The target is a cyclic-phosphate processing Receiver domain-containing protein, with the sequence: MYVMIDDLRDINKFTSDYVRDDEKLVLRTFEDGMNFVKHTNLTDITLFMDNDLGDDVGREGYDILSHAIDHRNFPRTVVLVTSNPVGHSKMALLLSHSGQYKRVGSIFMRYDTCRTSM

The starting design is an 80-residue minibinder: SIEQLVMAALASYGMVAMVIELGENSTASSPEGPEFLSRVRRDIRRFLREEEGMTDADEVDARVDRMVRYVAQMINELAQ

Predicted complex (target, then binder):
Amino acid sequence: MYVMIDDLRDINKFTSDYVRDDEKLVLRTFEDGMNFVKHTNLTDITLFMDNDLGDDVGREGYDILSHAIDHRNFPRTVVLVTSNPVGHSKMALLLSHSGQYKRVGSIFMRYDTCRTSM
Amino acid sequence: SIEQLVMAALASYGMVAMVIELGENSTASSPEGPEFLSRVRRDIRRFLREEEGMTDADEVDARVDRMVRYVAQMINELAQ
Repeated sequence: MYVMIDDLRDINKFTSDYVRDDEKLVLRTFEDGMNFVKHTNLTDITLFMDNDLGDDVGREGYDILSHAIDHRNFPRTVVLVTSNPVGHSKMALLLSHSGQYKRVGSIFMRYDTCRTSM
Repeated sequence: SIEQLVMAALASYGMVAMVIELGENSTASSPEGPEFLSRVRRDIRRFLREEEGMTDADEVDARVDRMVRYVAQMINELAQ
């Protein structure tokens, strides 16, 4: 399942139309993104994470991702889609320091996804 | 950077999810890998001409070759 937390963009920018609509979810606000990570097991989710969510009090995608990681709710894969270099670096460091992810560019894939059948 | 340019091209044509799936399930050597990389080559060429405004065919072809190899490397690294 593909989930995007982004206030503006279309998830088909990253998945195209070949991914079924029932396999995609877009969350447009900080509140919806935070509620999702608090109440959903992210183990089988590929997460497209923006940082700048247009929040009235400046809450960011970093805060959502930090909450998930701090509670050991690790997405299968995280793709950092923010153009904000500070937000990108903060989230990249968070994911790298968790010890849970292999990094290829802006794609962070959880190590156990590559060899789970062994 | 070539990494940033590749990600922008992949995102312009909705190819990021397929890169992830190929990295998770197989390498670029699977039957789906070569077919996908042929599509990536076509779409990267279009991206360089239309979004980046490149006009020199030899420079475009050289850049396409580098970017497609980078995508293949991304898939292989994700699969490891």

The site combines target strand residues (Tyr2, Thr77, Lys102, Val104, Ile107, Met109) with helical Lys13 and Phe14 and nearby loops. Binder helix 2 runs from target Phe14 to Arg76, helix 1 touches Phe14 and Gly105, and helix 4 lies against Val104, Ile107 and Met109.

All structures and binding effects here are predicted by computation rather than measured. Each variant is built on and compared with the reference, the best design so far.

## Variant 1: A17Y/P34R

With A17Y/P34R, predicted affinity increases greatly over the start. Binder Tyr17 keeps alanine's packing against target Tyr2 and Thr15 and its backbone hydrogen bond with Phe14, and also reaches Val19, while binder Met18 loses contact with target Tyr18. Position 34 makes no lasting target contact as either residue. The larger side chain at 17 is the likelier cause, although the mutations are not tested separately. Both carry forward.

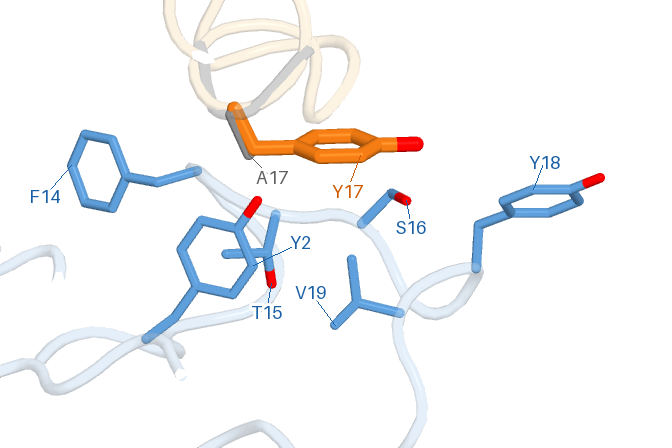
A17Y is shown near target Tyr2, Thr15 and Val19, with the old side chain gray, the new one orange and target residues blue. Only one of the repeated predictions is pictured each time, with dashes for its possible hydrogen bonds; a bond that most other predictions lack is treated as absent in the text.

## Variant 2: A79S

A79S leaves predicted affinity essentially unchanged. Ala79, on binder helix 4, only grazes target Lys102, and serine finds no stable partner, so there seems little to gain or lose. The reference keeps alanine.

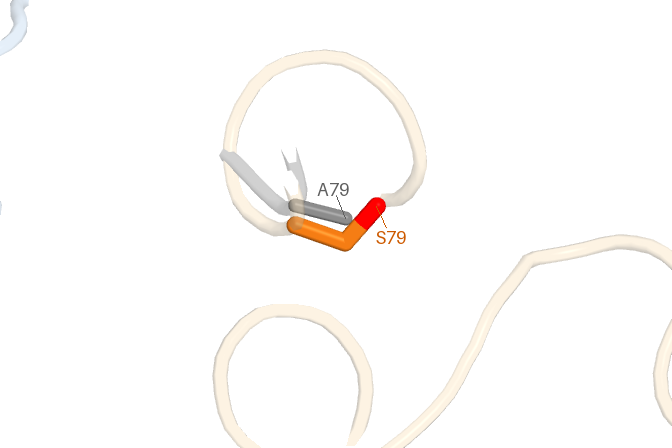
A79S is shown with no target residue close enough to be drawn.

## Variant 3: I20N

The I20N variant is predicted to bind far more weakly. In the reference, Ile20 of binder helix 2 rests on target Thr77 and Ile107. With asparagine the binder cannot be placed reliably, so its contacts are unknown. A polar amide probably pays too much to shed water against this largely nonpolar surface.

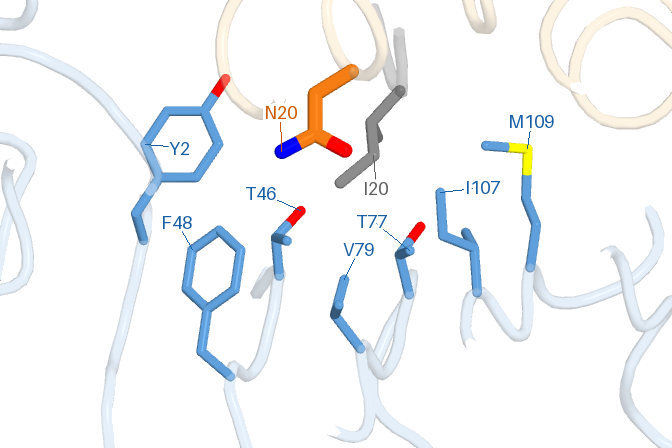
I20N is laid onto the reference pose, among target residues including Phe48, Thr77, Val79 and Ile107.

## Variant 4: E24R/E50K

Predicted affinity decreases with E24R/E50K. Binder Glu24 forms a salt bridge with target Arg76 and lies against Met109. Arginine keeps the Met109 contact but brings a positive charge close to Arg76. Position 50 has no steady contact with the target, which makes repulsion at 24 the more plausible explanation. Neither mutation is kept.

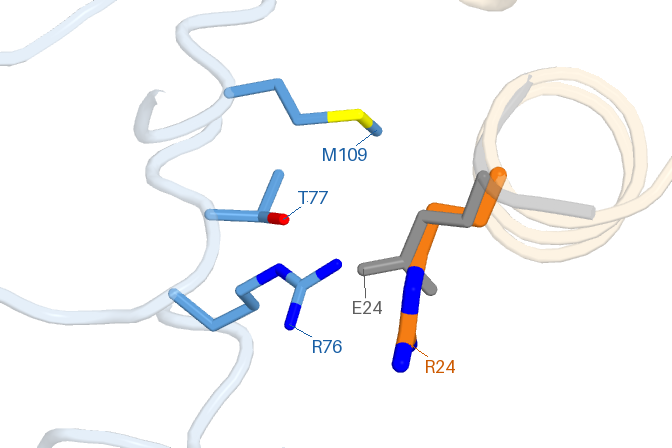
E24R is shown beside target Arg76, Thr77 and Met109.

## Variant 5: L78I

L78I causes a large decrease in predicted affinity. Binder Leu78 touches target Val104, Ile107 and Met109 and hydrogen-bonds through its backbone to Lys102; isoleucine keeps all but Ile107. Farther off, binder Val16 loses its backbone bond with target Phe14, and binder Ile20 leaves target Thr77. Branching nearer the backbone may shorten the side chain's reach and shift how the binder sits.

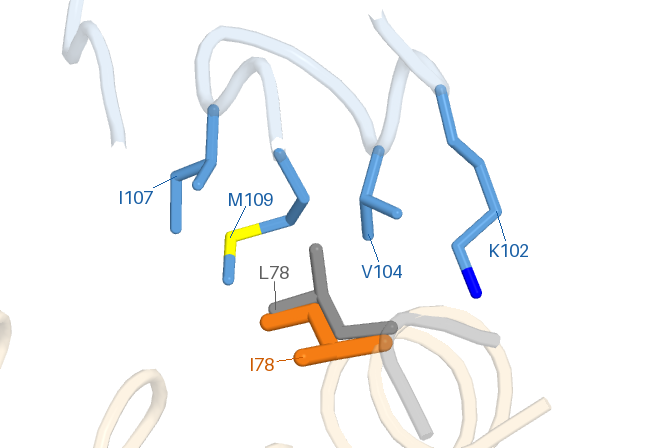
L78I is shown with target Lys102, Val104, Ile107 and Met109.

## Variant 6: M74F

With M74F, the design is predicted to bind much more weakly. Met74, on binder helix 4, lies against target Val104. The variant yields no trustworthy arrangement of the complex, so it is only an inference that a rigid ring fits poorly where flexible methionine can adapt.

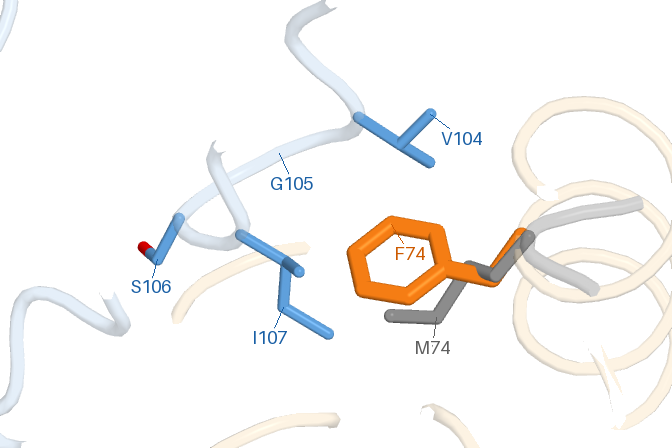
M74F is shown next to the target segment from Val104 to Ile107.

## Variant 7: E24R/E32A

E24R/E32A lowers predicted affinity. Binder Arg24 here hydrogen-bonds to target Thr46 and Thr77 and still touches Met109, but like charges again replace the salt bridge with Arg76. Position 32 has no persistent target contact before or after. Two losses sharing E24R point toward a preference for the acid, though neither isolates it.

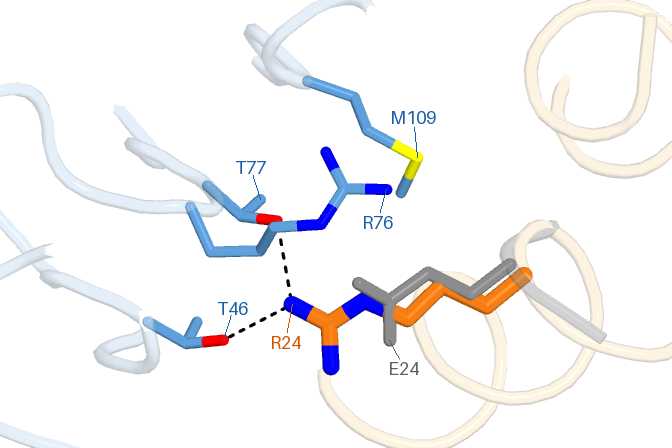
E24R is shown with target Thr46, Arg76, Thr77 and Met109.

## Variant 8: Y17N

The Y17N variant is predicted to bind more tightly and becomes the reference. Binder Asn17 gives up target Val19 but retains the contacts with Tyr2, Phe14 and Thr15, adding hydrogen bonds to Tyr18 and to the backbone and side chain of Ser16. Binder Gly14 also bonds to Ser16, and binder Val16 reaches target Phe48, while binder Ala11 loses target Lys13. A compact amide, able both to donate and to accept hydrogen bonds, appears to suit this polar loop better than a ring.

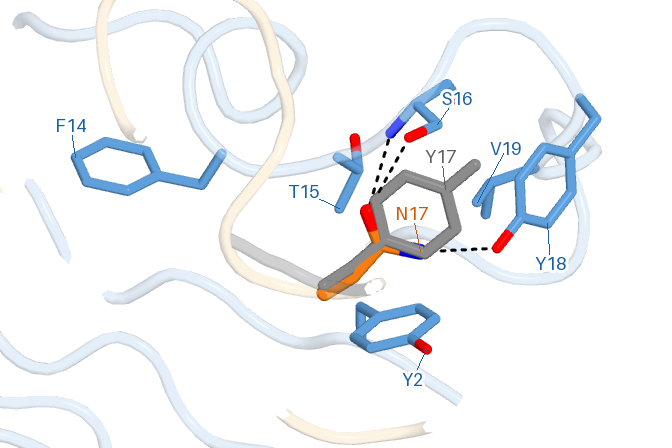
Y17N is shown with target Tyr2, Thr15, Ser16, Tyr18 and Val19.

## Variant 9: E3D

Predicted affinity increases with E3D, which is carried forward. On binder helix 1, Glu3 touches target Gly105 and hydrogen-bonds to the Ser106 backbone. Aspartate does both and also bonds to the Ser106 side chain. Binder Met7 now meets target Ser106, and binder Met74 meets target Ile107, suggesting that the shorter acid lets both helices settle closer.

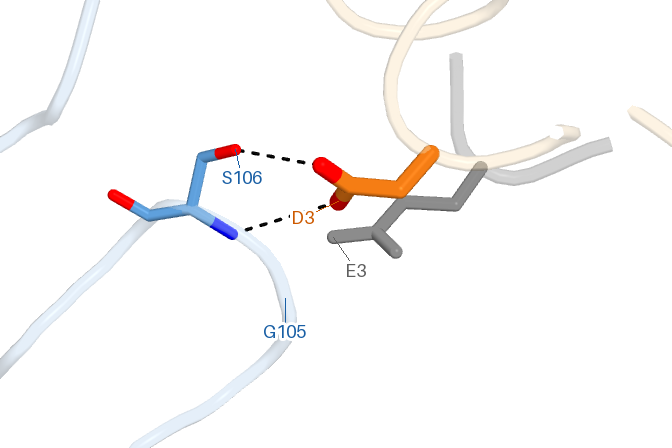
E3D is shown beside target Gly105 and Ser106.

## Variant 10: N17Y/I20W

N17Y/I20W sharply decreases predicted affinity. No dependable binding mode emerges. The mutations remove the binder amide that bonds to target Ser16 and Tyr18 and the isoleucine that rests on Thr77 and Ile107. Since an earlier reference accommodates Tyr17, crowding by tryptophan is the likelier main cause, but the pair leaves this unproven.

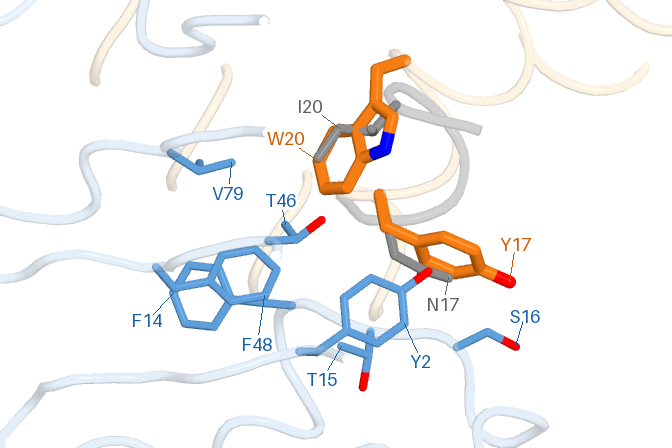
N17Y/I20W is shown among target residues including Tyr2, Ser16, Thr46, Phe48 and Val79.

## Variant 11: V16R

The design carrying V16R is predicted to bind far more weakly. In the reference, binder Val16 nestles among target Phe14, Phe48 and Val79 and shares a backbone hydrogen bond with Phe14. The variant's position on the target is uncertain, but a long, charged side chain is presumably hard to bury in this hydrophobic pocket.

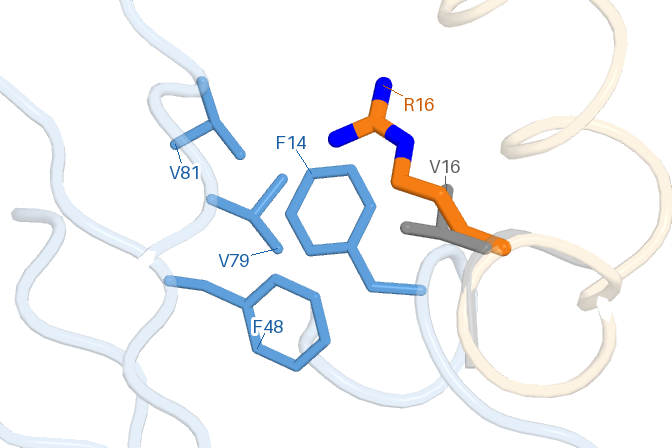
V16R is shown with target Phe14, Phe48, Val79 and Val81.

## Variant 12: M74F

On the current reference, M74F produces a large drop in predicted affinity. This time the complex can be examined: Phe74 touches target Val104 and Ile107 just as methionine does, and binder Met7 gains Ile107. However, binder Asp3 loses its hydrogen bonds to target Ser106, and binder Gly14 its backbone bond with target Lys13. The ring seems to fit only by displacing other parts of the interface.

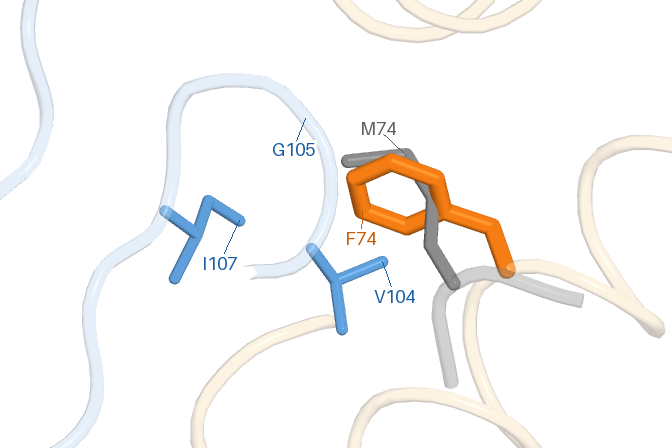
M74F is shown against target Val104, Gly105 and Ile107.

## Variant 13: M15I

M15I decreases predicted affinity. Binder Met15 only brushes target Lys13 and Phe14, and isoleucine adds an equally faint contact with Ser16. Its binder neighbour Val16, though, loses the backbone bond with target Phe14 and the packing against Phe48 and Val79. A β-branched residue may distort the start of helix 2.

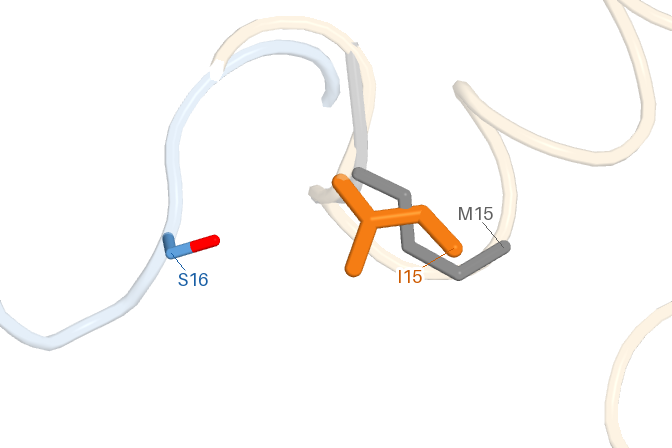
M15I is shown near target Ser16.

## Variant 14: A11F

With A11F, the binder is predicted to bind much more weakly. Ala11, on binder helix 1, sits against target Phe14, and phenylalanine extends to Val81 as well. Yet binder Asp3 loses its hold on target Gly105 and Ser106. The added bulk probably props helix 1 away from the target.

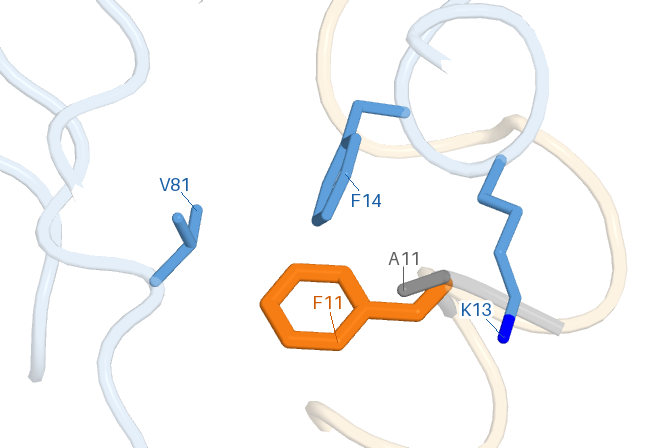
A11F is shown with target Lys13, Phe14 and Val81.

## Variant 15: L78E/Q80M

Predicted affinity falls steeply with L78E/Q80M. Binder Glu78 retains only target Met109, losing Val104, Ile107 and the backbone bond to Lys102. Binder Met80 lacks the backbone bond that Gln80 makes to Lys102 and merely skims target Lys102, Arg115 and Met118. A charge on the hydrophobic patch is a likely penalty, but either mutation may contribute.

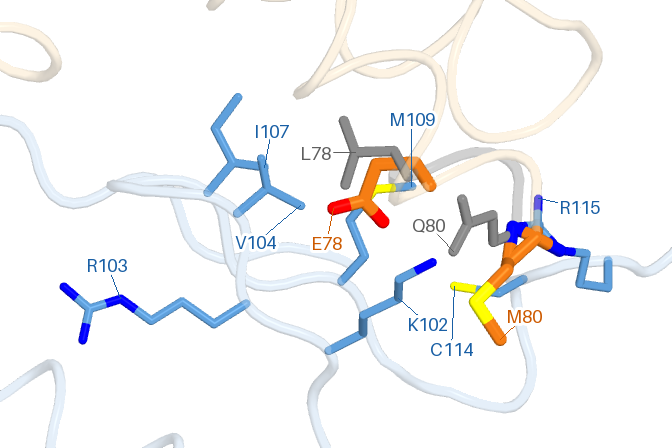
L78E/Q80M is shown with target residues including Lys102, Val104, Ile107, Met109 and Arg115.

## Variant 16: D3K

The D3K variant is predicted to bind more weakly. Binder Asp3 engages target Gly105 and Ser106, whereas lysine makes no lasting contact. Binder Met7 and Met74 also lose target Ser106 and Ile107, respectively, the contacts that arrive with E3D. Lysine's side chain is long and cannot accept hydrogen bonds, which likely explains the loss.

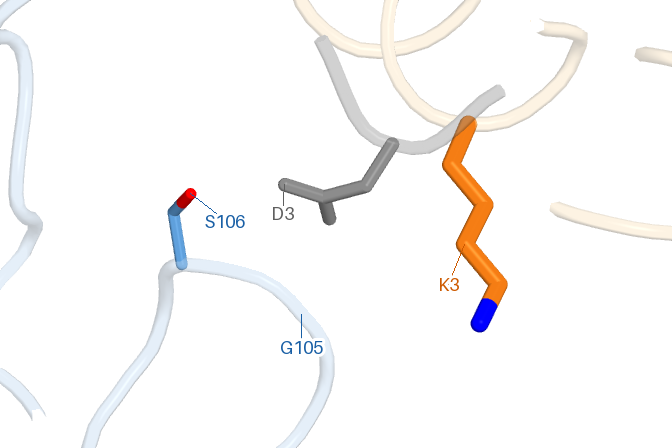
D3K is shown near target Gly105 and Ser106.

## Variant 17: A11E

A11E greatly decreases predicted affinity. Binder Glu11 still touches target Phe14, but binder Asp3 loses target Gly105 and its bond to the Ser106 backbone, and binder Met7 leaves Ser106. That an acid and an aromatic both disturb helix 1 suggests that size is their shared problem.

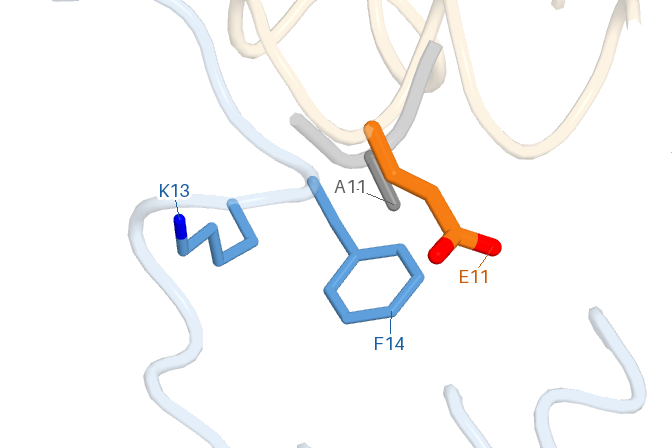
A11E is shown beside target Lys13 and Phe14.

## Variant 18: N17L

Predicted affinity decreases with N17L. Binder Leu17 preserves the contacts with target Tyr2, Phe14 and Thr15 but cannot make asparagine's hydrogen bonds to Ser16 and Tyr18. Binder Gly14 also loses its bonds to target Lys13 and Ser16. Leucine is similar in size, so asparagine's advantage appears to be its polarity.

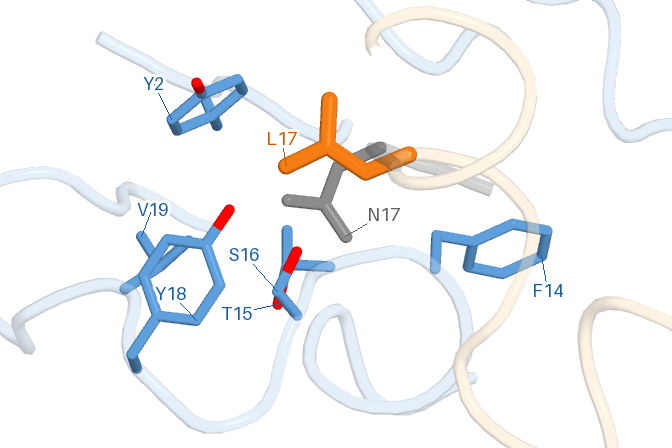
N17L is shown with target Tyr2, Phe14, Thr15, Ser16 and Tyr18.

## Variant 19: T27V

The T27V variant is predicted to bind far more weakly. Thr27 lies in a binder loop, in only glancing contact with target Arg115, and with valine no reliable complex is obtained. The contacts do not explain so large an effect.

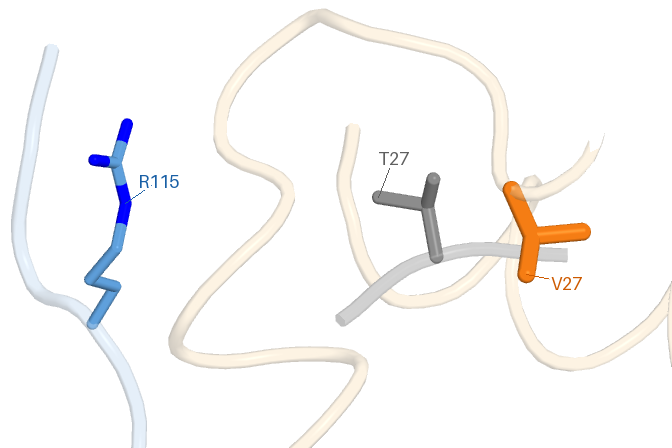
T27V is shown near target Arg115.

## The resulting design

The best design overall is variant 9, which differs from the start by E3D/A17N/P34R and is predicted to bind far more tightly, with a confidently modelled interface.

Its sequence is: SIDQLVMAALASYGMVNMVIELGENSTASSPEGREFLSRVRRDIRRFLREEEGMTDADEVDARVDRMVRYVAQMINELAQ

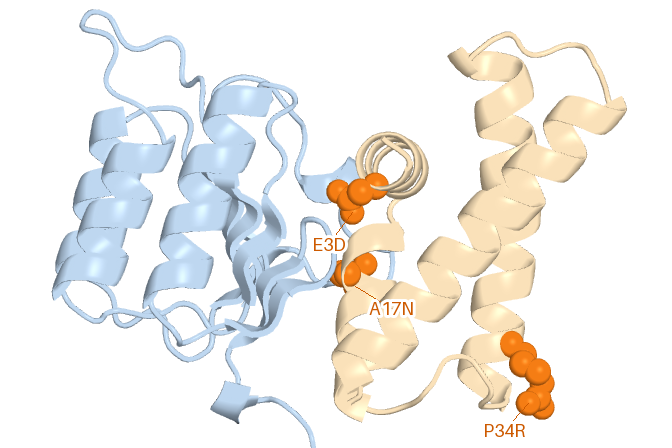
The whole complex is shown with the target pale blue, the binder pale orange and the side chains that differ from the start as orange spheres.

## What this target wants

The predictions favor a binder with closely fitted aliphatic side chains on the target's nonpolar surface: Val16 among target Phe14, Phe48 and Val79, Ile20 on target Thr77 and Ile107, and Met74 and Leu78 over target Val104 and Ile107. Around these they favor matched polar groups: Asn17 for target Ser16 and Tyr18, Asp3 for target Ser106, and probably Glu24 for target Arg76. Hydrogen bonds from the binder backbone, around the start of helix 2 and at the C-terminus, complete the modelled interface.

The predictions disfavor bulk at binder position 11, a ring at 74, polar or charged residues at 16 and 20 and probably 78, and positive charge at 3 and probably 24. Even the conservative-looking M15I, L78I and T27V lower predicted affinity. A mutation is best judged across the whole interface, since a side chain can keep or gain contacts while hydrogen bonds elsewhere are lost.